A tyrosine on a surface loop marks this site on 6-carboxy-5,6,7,8-tetrahydropterin synthase from Gammaproteobacteria, offering a binder a broad aromatic ring with an aspartate next door. The binder is a helical miniprotein of 84 residues. Nothing here is measured: every structure and every effect is a computed prediction.

Target sequence: MLDNNTFMIKVTIKHAFQAAVSLRNYDGPCAQLHGHTYKVSATFSAIKTTNDMVIDFYEAKKWIEETVKPLDYSHINTVKPFDRINPTSENICYWIYQTLQEKIPNSIAIQSVTLAENDTCHVTYEPDAKNQ

Starting binder: GSSEERARRKRFRKQAKKKMEELSQKVKEEEGGDEELSEELEAEMEPIRKKLRDLDEDDPNFKAKAVLIMQEFKQALEERAARR

The predicted pose of the binder on its target:
């Protein structure tokens, strides 16, 4: 049987959203408006302290859905802060991390956020451990 | 284009249509389920729904154009809510 404070667990939740973007200050094809099906993967961690669920999949799905809601079916260049910040997949991924961090309980940490703009290219943000 | 690319665009259009239905249904619920108001809403939104239906699957910018149509749909719903 599990006992209290025995191990860390990780949960990964995936979600997809549709959006259009154009890159500023760029001479390649991505400077033209184009669409992506973005796939987000967020990995959360917590210390398992009971036999009961410590990370609820239903709630974690809602955290991600609410985080990306302003981007879903949008021209991201018009959505704050991307009206000023270049909407690269790197910057979008980091923004998703920051926004998601605001929604989760203190007992849960984000291990990583991955944003894929297509089947072959993705970017991952892994936050640094605080002074550890 | 290729049959795979056309299939992807058909799925994308189907997903966008489903999202339009989801958004409009939420507004109908906010308006109390009134049949006359629901009919007015659908008539008001029909031109935008037609844009999505008529979007050429061979358009090289199909996905981006579909997203812009969806944004227009969302904005129209917001403007209707503001008028009430």
């Amino acid at each position: 049987m599990l006992d209290n404070n025995t191990f860390m667990i990780k949960v990964t939740i995936k979600h997809a959203f549709q959006a259009a973007v154009s890159l500023r200050n760029y001479d390649g094809p991505c400077a033209q408006l184009h669409g992506h099906t973005y796939k987000v993967s967020a990995t959360f961690s917590a210390i398992k302290t009971t036999n009961d669920m410590v990370i609820d999949f239903y709630e974690a799905k809602k955290w991600i859905e609410e985080t990306v809601k302003p981007l879903d079916y949008s021209h991201i260049n018009t959505v704050k802060p991307f009206d000023r910040i270049n909407p690269t997949s790197e910057n979008i991924c980091y923004w998703i991390y920051q926004t998601l961090q605001e929604k989760i309980p203190n007992s849960i940490a984000i291990q990583s956020v991955t944003l894929a703009e297509n089947d072959t290219c993705h970017v991952t943000y892994e936050p640094d451990a605080k002074n550890q | 284009g290729s049959s795979e690319e056309r299939a992807r665009r058909k799925r994308f259009r189907k997903q966008a249509k489903k999202k339009m239905e989801e958004l409009s249904q939420k507004v109908k619920e906010e308006e109390g389920g009134d049949e006359e108001l629901s009919e007015e809403l659908e008539a008001e939104m029909e031109p935008i729904r037609k844009k999505l239906r008529d979007l050429d699957e061979d358009d090289p910018n199909f996905k981006a154009k579909a997203v812009l149509i969806m944004q227009e749909f969302k904005q129209a719903l917001e403007e209707r809510a503001a008028r009430r």

That tyrosine is the target's Tyr73. The binder's first helix lies against it and reaches the target's Gln18 and Asp72. Its third helix also meets Tyr73, along with the target's Gln18 to Ala20, Leu33 to Thr37, Ser74 and His75. All swaps are in the binder, and each mutant is built on, and compared with, the best design so far.

Does binding survive F12G, K19E and K74R intact?

Result: No, predicted binding weakens greatly, and the starting design stays. In that design, the binder's Phe12 rests on the target's Gln18, Lys19 forms a salt bridge with Asp72, and Lys74 hydrogen-bonds to the backbone of Asp72 and Tyr73. The mutant finds no reliable placement. Losing a ring and setting an acid opposite Asp72 could both hurt, but their effects cannot be separated.

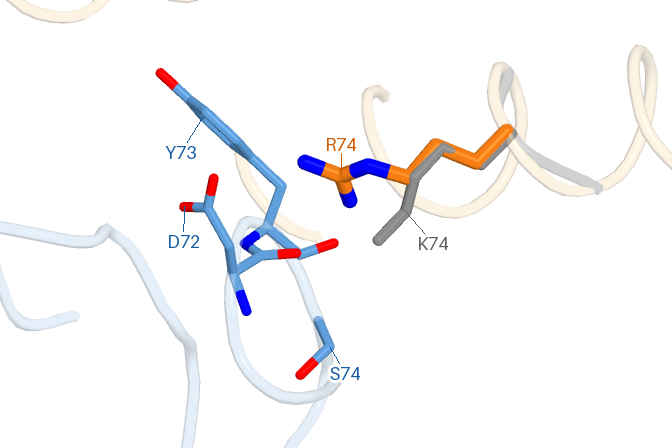
K74R near the target's Asp72, Tyr73 and Ser74, overlaid on the earlier pose, with the old side chain gray, the new one orange and target residues blue. Dashes in these pictures mark polar contacts in a single prediction; the description keeps to bonds found in a majority of the models.

Is it true that V67A, M70Y and Q71E would leave binding unaffected?

Result: No, modelled binding drops sharply, so the swaps are discarded. The binder's Val67 nestles among the target's Gln18, Ala19, Ala20, Tyr73 and Ser74, while Met70 leans on Tyr73 and Gln71 hydrogen-bonds to the His75 backbone. No dependable complex emerges for the mutant. Alanine may underfill the hollow, tyrosine may crowd the target's ring, and glutamate lacks glutamine's hydrogen-bond donor.

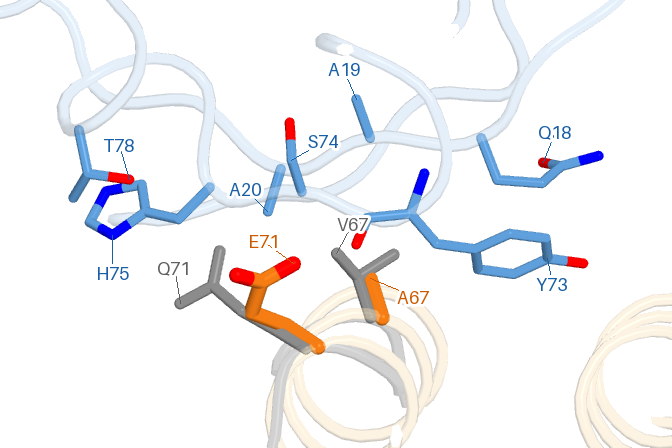
V67A and Q71E overlaid on the earlier pose, near the target's Gln18 to Ala20, Tyr73 to His75 and Thr78.

If A64Q and K74W were made, would binding suffer?

Result: Yes, it is predicted to suffer, and neither swap is kept. The binder's Ala64 originally sits against the target's Leu33 and His34, and Lys74 holds the loop backbone. The mutant docks differently: Gln64 meets the target's Tyr97, Gln101 and Ile108 to Ile110, while Trp74 lies on Leu2, Thr6, Phe7 and Ile47. The relocation suggests that one or both larger side chains fit the original site poorly.

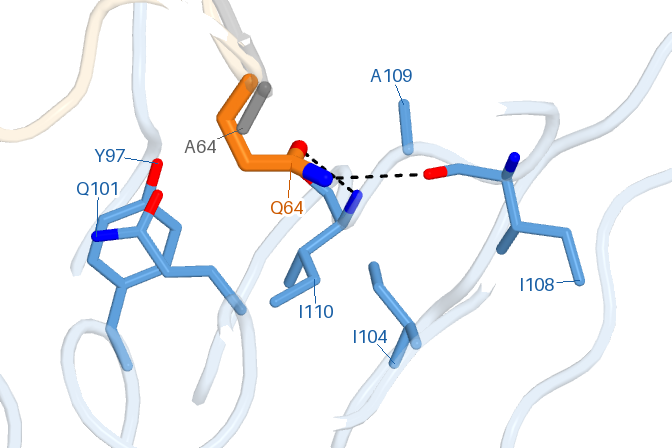
A64Q near the target's Tyr97, Gln101, Ile104 and Ile108 to Ile110, with the earlier binder laid onto the mutant's pose.

Is the Q15N, K26E, K63Q mutant worse at binding than the best design so far?

Result: No, it is predicted to be better, and all three swaps are carried forward. Like the lysine it replaces, the binder's Gln63 lies on the target's Gly35 and His36 and hydrogen-bonds to Thr37. Its amide, both donor and acceptor, also bonds to Gln18 and the His36 backbone. Glu26 makes no lasting contact but removes a positive charge near the target's Lys69. Asn15 gives up a hydrogen bond to Gln18 and only grazes Tyr73. The new bonds and the relieved repulsion may both contribute.

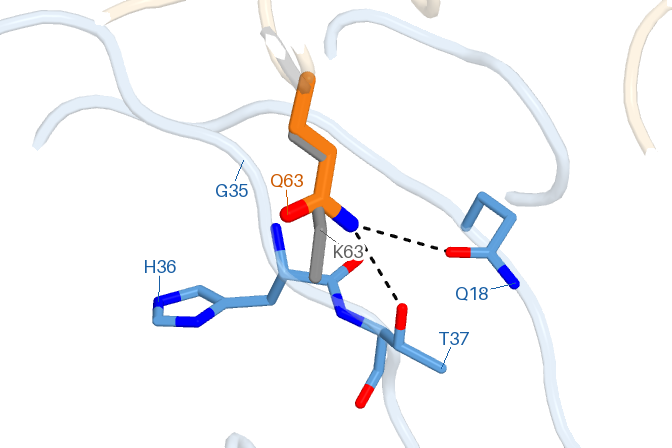
K63Q beside the target's Gln18, Gly35, His36 and Thr37.

Do Q63K, V67W and Q71Y sacrifice binding strength?

Result: Yes, a great deal of predicted strength is lost, and the mutant is set aside with its position on the target uncertain. The swaps remove the binder's Gln63 amide and put large rings where Val67 fills its hollow and Gln71 touches the target's Ser74. The starting design docks with Lys63, so crowding by the rings is the likelier explanation.

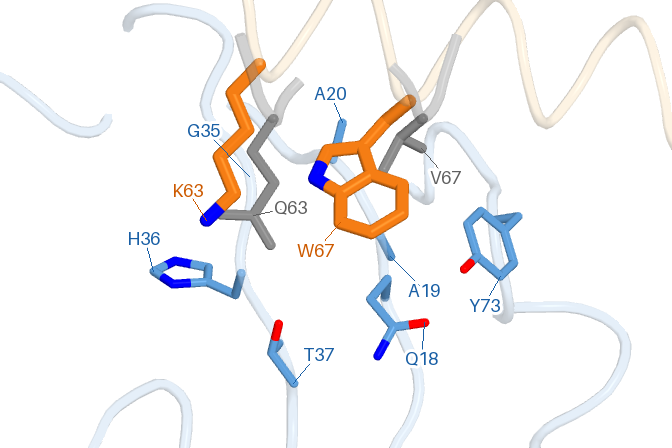
V67W and Q63K with the target's Gln18 to Ala20, Gly35 to Thr37 and Tyr73.

Does binding survive A64E, M70P and K74E intact?

Result: No, computed binding falls steeply, and nothing is retained. Beforehand, the binder's Ala64 touches the target's Leu33 and His34, Met70 touches Tyr73, and Lys74 bonds to the loop backbone. Afterwards there is no trustworthy arrangement to inspect. Proline tends to break a helix, Glu64 brings charge into a close contact, and Glu74 cannot donate lysine's hydrogen bonds. Any of these could be responsible.

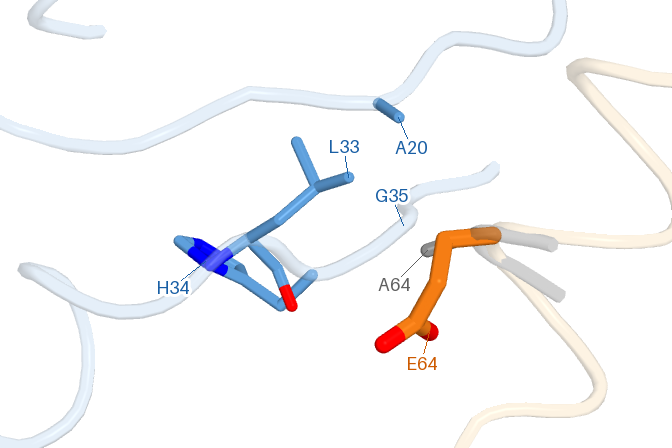
A64E with the target's Ala20, Leu33, His34 and Gly35.

Is it true that F12K, L68M and K74Q would leave binding unaffected?

Result: No, binding is expected to drop heavily, and these swaps are dropped too. In the best design so far, the binder's Phe12 covers the target's Gln18 and Tyr73, and Leu68 rests on Leu33 and His75. The mutant has no clear docking position. It trades a flat ring and a branched side chain for flexible ones and removes the charge of Lys74, which together may loosen the fit.

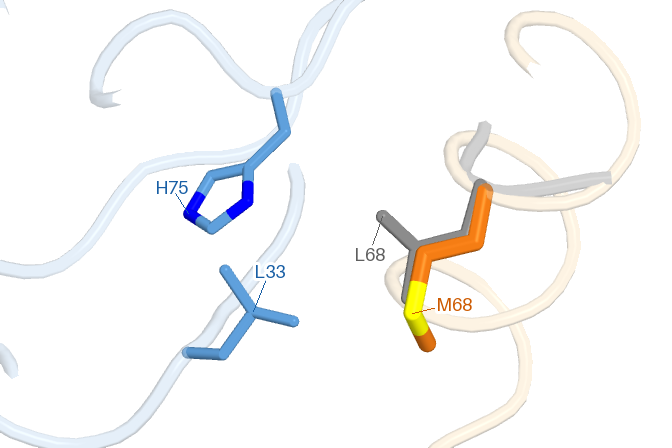
L68M overlaid on the earlier pose, beside the target's Leu33 and His75.

If A16R, L68N and M70P were made, would binding suffer?

Result: Yes, severely in the prediction, so the best design so far stands. The binder's Ala16 only brushes the target's Tyr73, but Leu68 and Met70 supply nonpolar contact with Leu33, His75 and Tyr73. No convincing complex forms after the swaps. Asparagine is a poor partner for a leucine, and proline again threatens the third helix, while arginine's part is unknown.

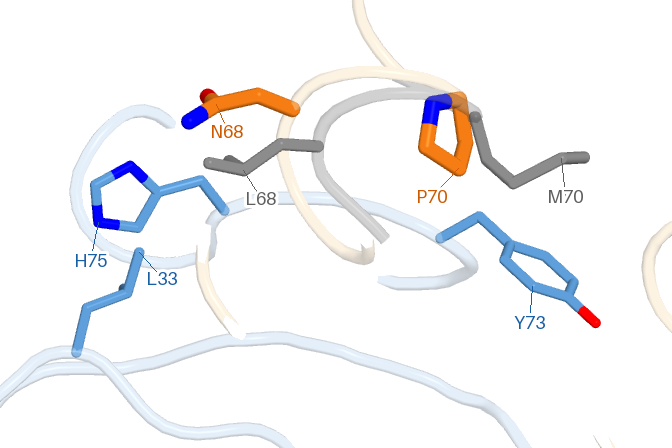
L68N and M70P overlaid on the earlier pose, near the target's Leu33, Tyr73 and His75.

Is the K19E, K74R mutant worse at binding than the best design so far?

Result: Yes, it is predicted to be far worse, lacks a reliable placement and is not kept. The binder's Phe12 remains this time, so this pair can do the damage without F12G. Glu19 would turn the salt bridge with the target's Asp72 into a repulsion, making it the natural suspect. Still, Arg74 keeps its charge in a different shape and may miss the backbone that Lys74 reaches.

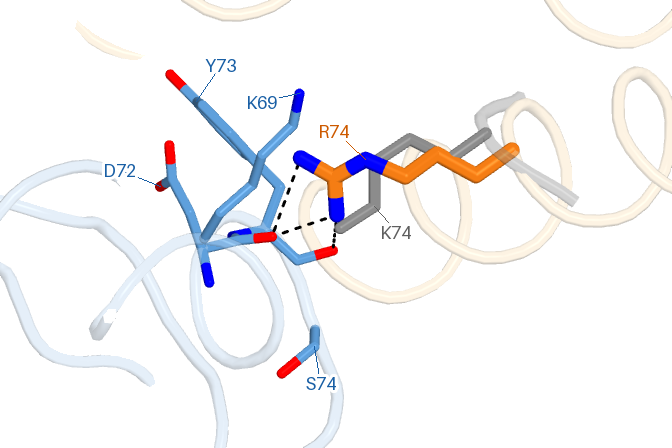
K74R with the target's Lys69, Asp72, Tyr73 and Ser74.

Do Q63I, L68Y and Q71F sacrifice binding strength?

Result: Yes, the modelled loss is large, and the mutant, which settles nowhere convincingly, is discarded. Isoleucine cannot make the side-chain hydrogen bonds that link the binder's Gln63 to the target's Gln18, His36 and Thr37. Rings may also be too bulky where Leu68 meets Leu33 and His75 and where Gln71 meets Ser74.

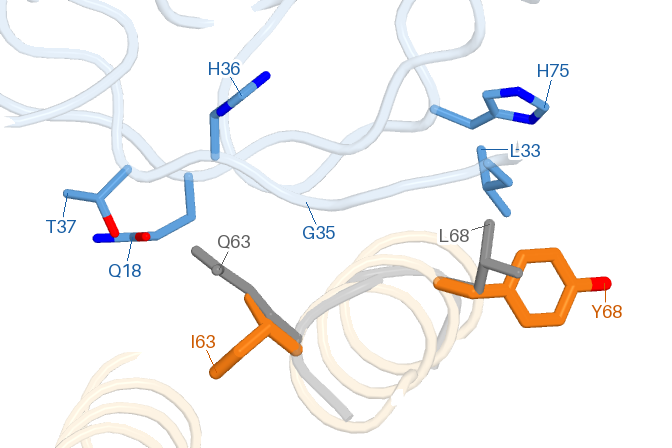
Q63I and L68Y overlaid on the earlier pose, near the target's Gln18, Leu33, Gly35 to Thr37 and His75.

Does binding survive S3A and V67I intact?

Result: Yes, and it is predicted to improve, so both swaps go forward. The binder's Ile67 touches the same target residues as valine: Gln18, Ala19, Ala20, Tyr73 and Ser74. Its extra carbon plausibly fills that hollow more snugly, although Gln63 loses its bond to the His36 backbone. Position 3 has no stable contact before or after, but alanine could help by favoring helix.

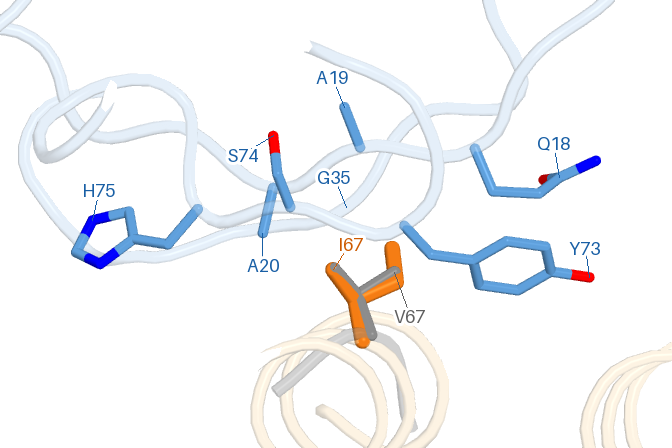
V67I among the target's Gln18 to Ala20, Gly35 and Tyr73 to His75.

Is it true that V27A and I67V would leave binding unaffected?

Result: No, predicted binding drops, and the binder keeps Val27 and Ile67. Valine at position 67 has the same target neighbors, and Gln63 regains its bond to the His36 backbone, so fuller packing may matter more than that bond. Position 27 stays off the target, yet shrinking it could disturb the binder's own fold.

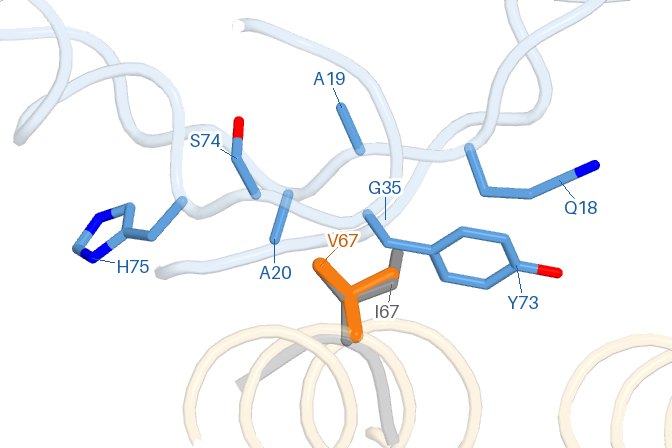
I67V among the target's Gln18 to Ala20, Gly35 and Tyr73 to His75.

If M20Q and L37D were made, would binding suffer?

Result: No, computed binding actually improves, and this becomes the best design so far. Both swaps replace nonpolar side chains with polar ones, in the binder's first and second helices respectively. Neither position holds a steady contact with the target before or after, so the contacts do not explain the gain.

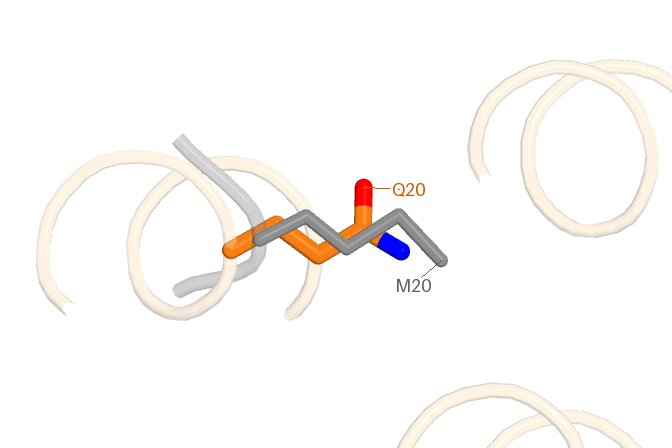
M20Q, with no target residue close enough to be drawn.

Is the N61S, A64D mutant worse at binding than the best design so far?

Result: Yes, it is predicted to be worse and is left behind. The binder's loop residue Asn61 hydrogen-bonds to the backbone of the target's Leu33, a link the shorter serine loses. Asp64 keeps alanine's contact with His34 and bonds to the Gly35 backbone, but leaves Leu33. Nearby, Gln63 lets go of Gly35 and Thr37. The new bond, and renewed packing of Ala16 on Tyr73, apparently fail to compensate.

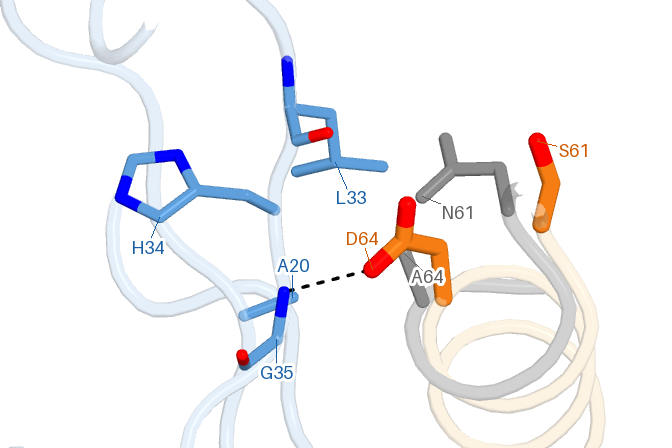
A64D and N61S near the target's Ala20, Leu33, His34 and Gly35.

Do K19V and Q63T sacrifice binding strength?

Result: Yes, predicted strength falls greatly, and both swaps are rejected. The binder's Val19 still touches the target's Tyr73 but cannot form the salt bridge with Asp72. Thr63 keeps Gly35 while losing His36 and the hydrogen bond to Thr37, probably for lack of reach. Asn61 also loses its bond to Leu33. Polar anchors thus vanish on both sides of the site, and neither swap can be blamed alone.

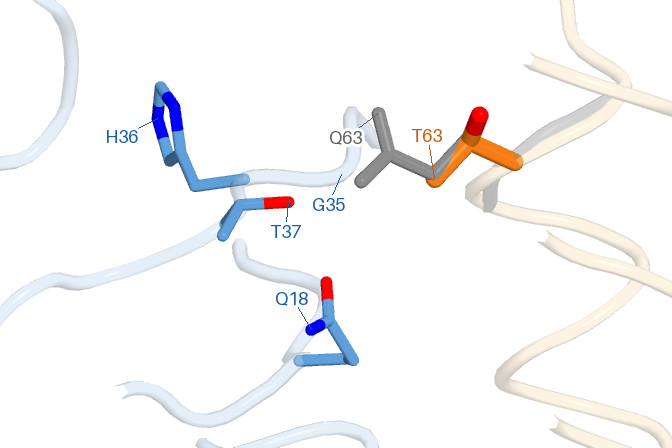
Q63T beside the target's Gln18, Gly35, His36 and Thr37.

Does binding survive Q20M and I67V intact?

Result: No, modelled binding weakens greatly, so the binder keeps Gln20 and Ile67. Met20 makes no lasting target contact, Val67 has the same neighbors as isoleucine, and Gln63 again recovers its bond to the target's His36 backbone. These contacts do not account for so large a loss. Both returns to valine fare worse, which supports isoleucine, though each comes with another swap.

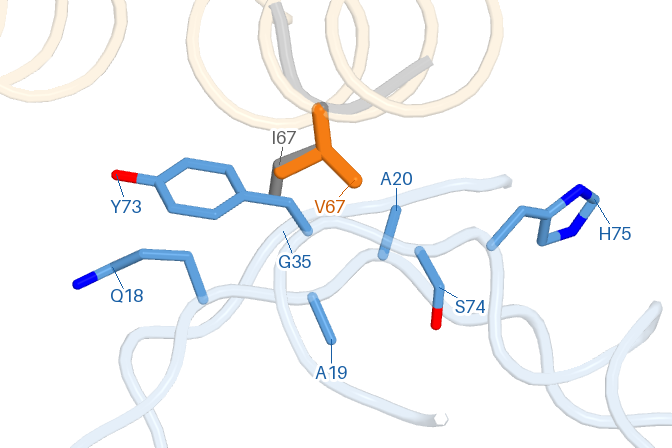
I67V with the target's Gln18 to Ala20, Gly35 and Tyr73 to His75.

The best design overall carries S3A, Q15N, M20Q, K26E, L37D, K63Q and V67I. It is predicted to bind far better than the starting design, and its modelled interface is a confident one.

Final binder: GSAEERARRKRFRKNAKKKQEELSQEVKEEEGGDEEDSEELEAEMEPIRKKLRDLDEDDPNFQAKAILIMQEFKQALEERAARR

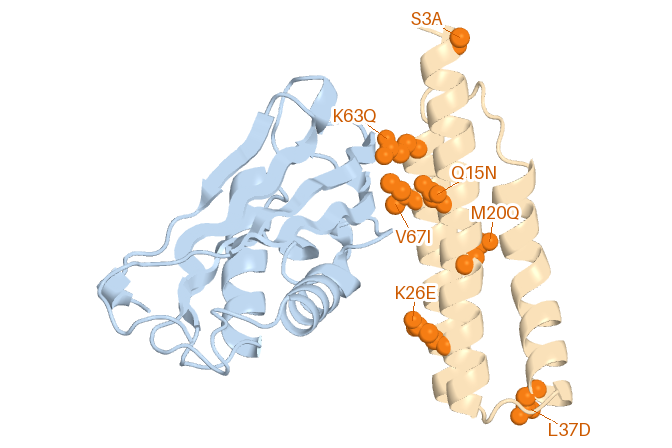
The whole final complex, with the target pale blue, the binder pale orange and the side chains that differ from the start as orange spheres.

What does this target want from a binder? At the center, the predictions favor a branched nonpolar side chain at binder position 67, isoleucine ahead of valine, between the target's Gln18 to Ala20 and Tyr73. They favor surrounding that tyrosine with the binder's Phe12, Lys19 and Met70, and meeting the target's Leu33 with a small Ala64 and a nonpolar Leu68.

Around this core they favor polar side chains with enough reach. The binder's Lys19 pairs with Asp72, Lys74 bonds to the Asp72 backbone, Gln63 to Thr37, Asn61 to the Leu33 backbone and Gln71 to Thr78. Away from direct contact, the better designs carry polar residues at binder positions 20 and 37 and no positive charge near the target's Lys69.

The predictions disfavor losing the positive charge opposite Asp72, proline in the third helix, large rings at binder positions 67, 68, 70, 71 and 74, larger polar residues at 64, and short or nonpolar ones at 63. Because every mutant combines swaps, these preferences are inferences from groups of changes.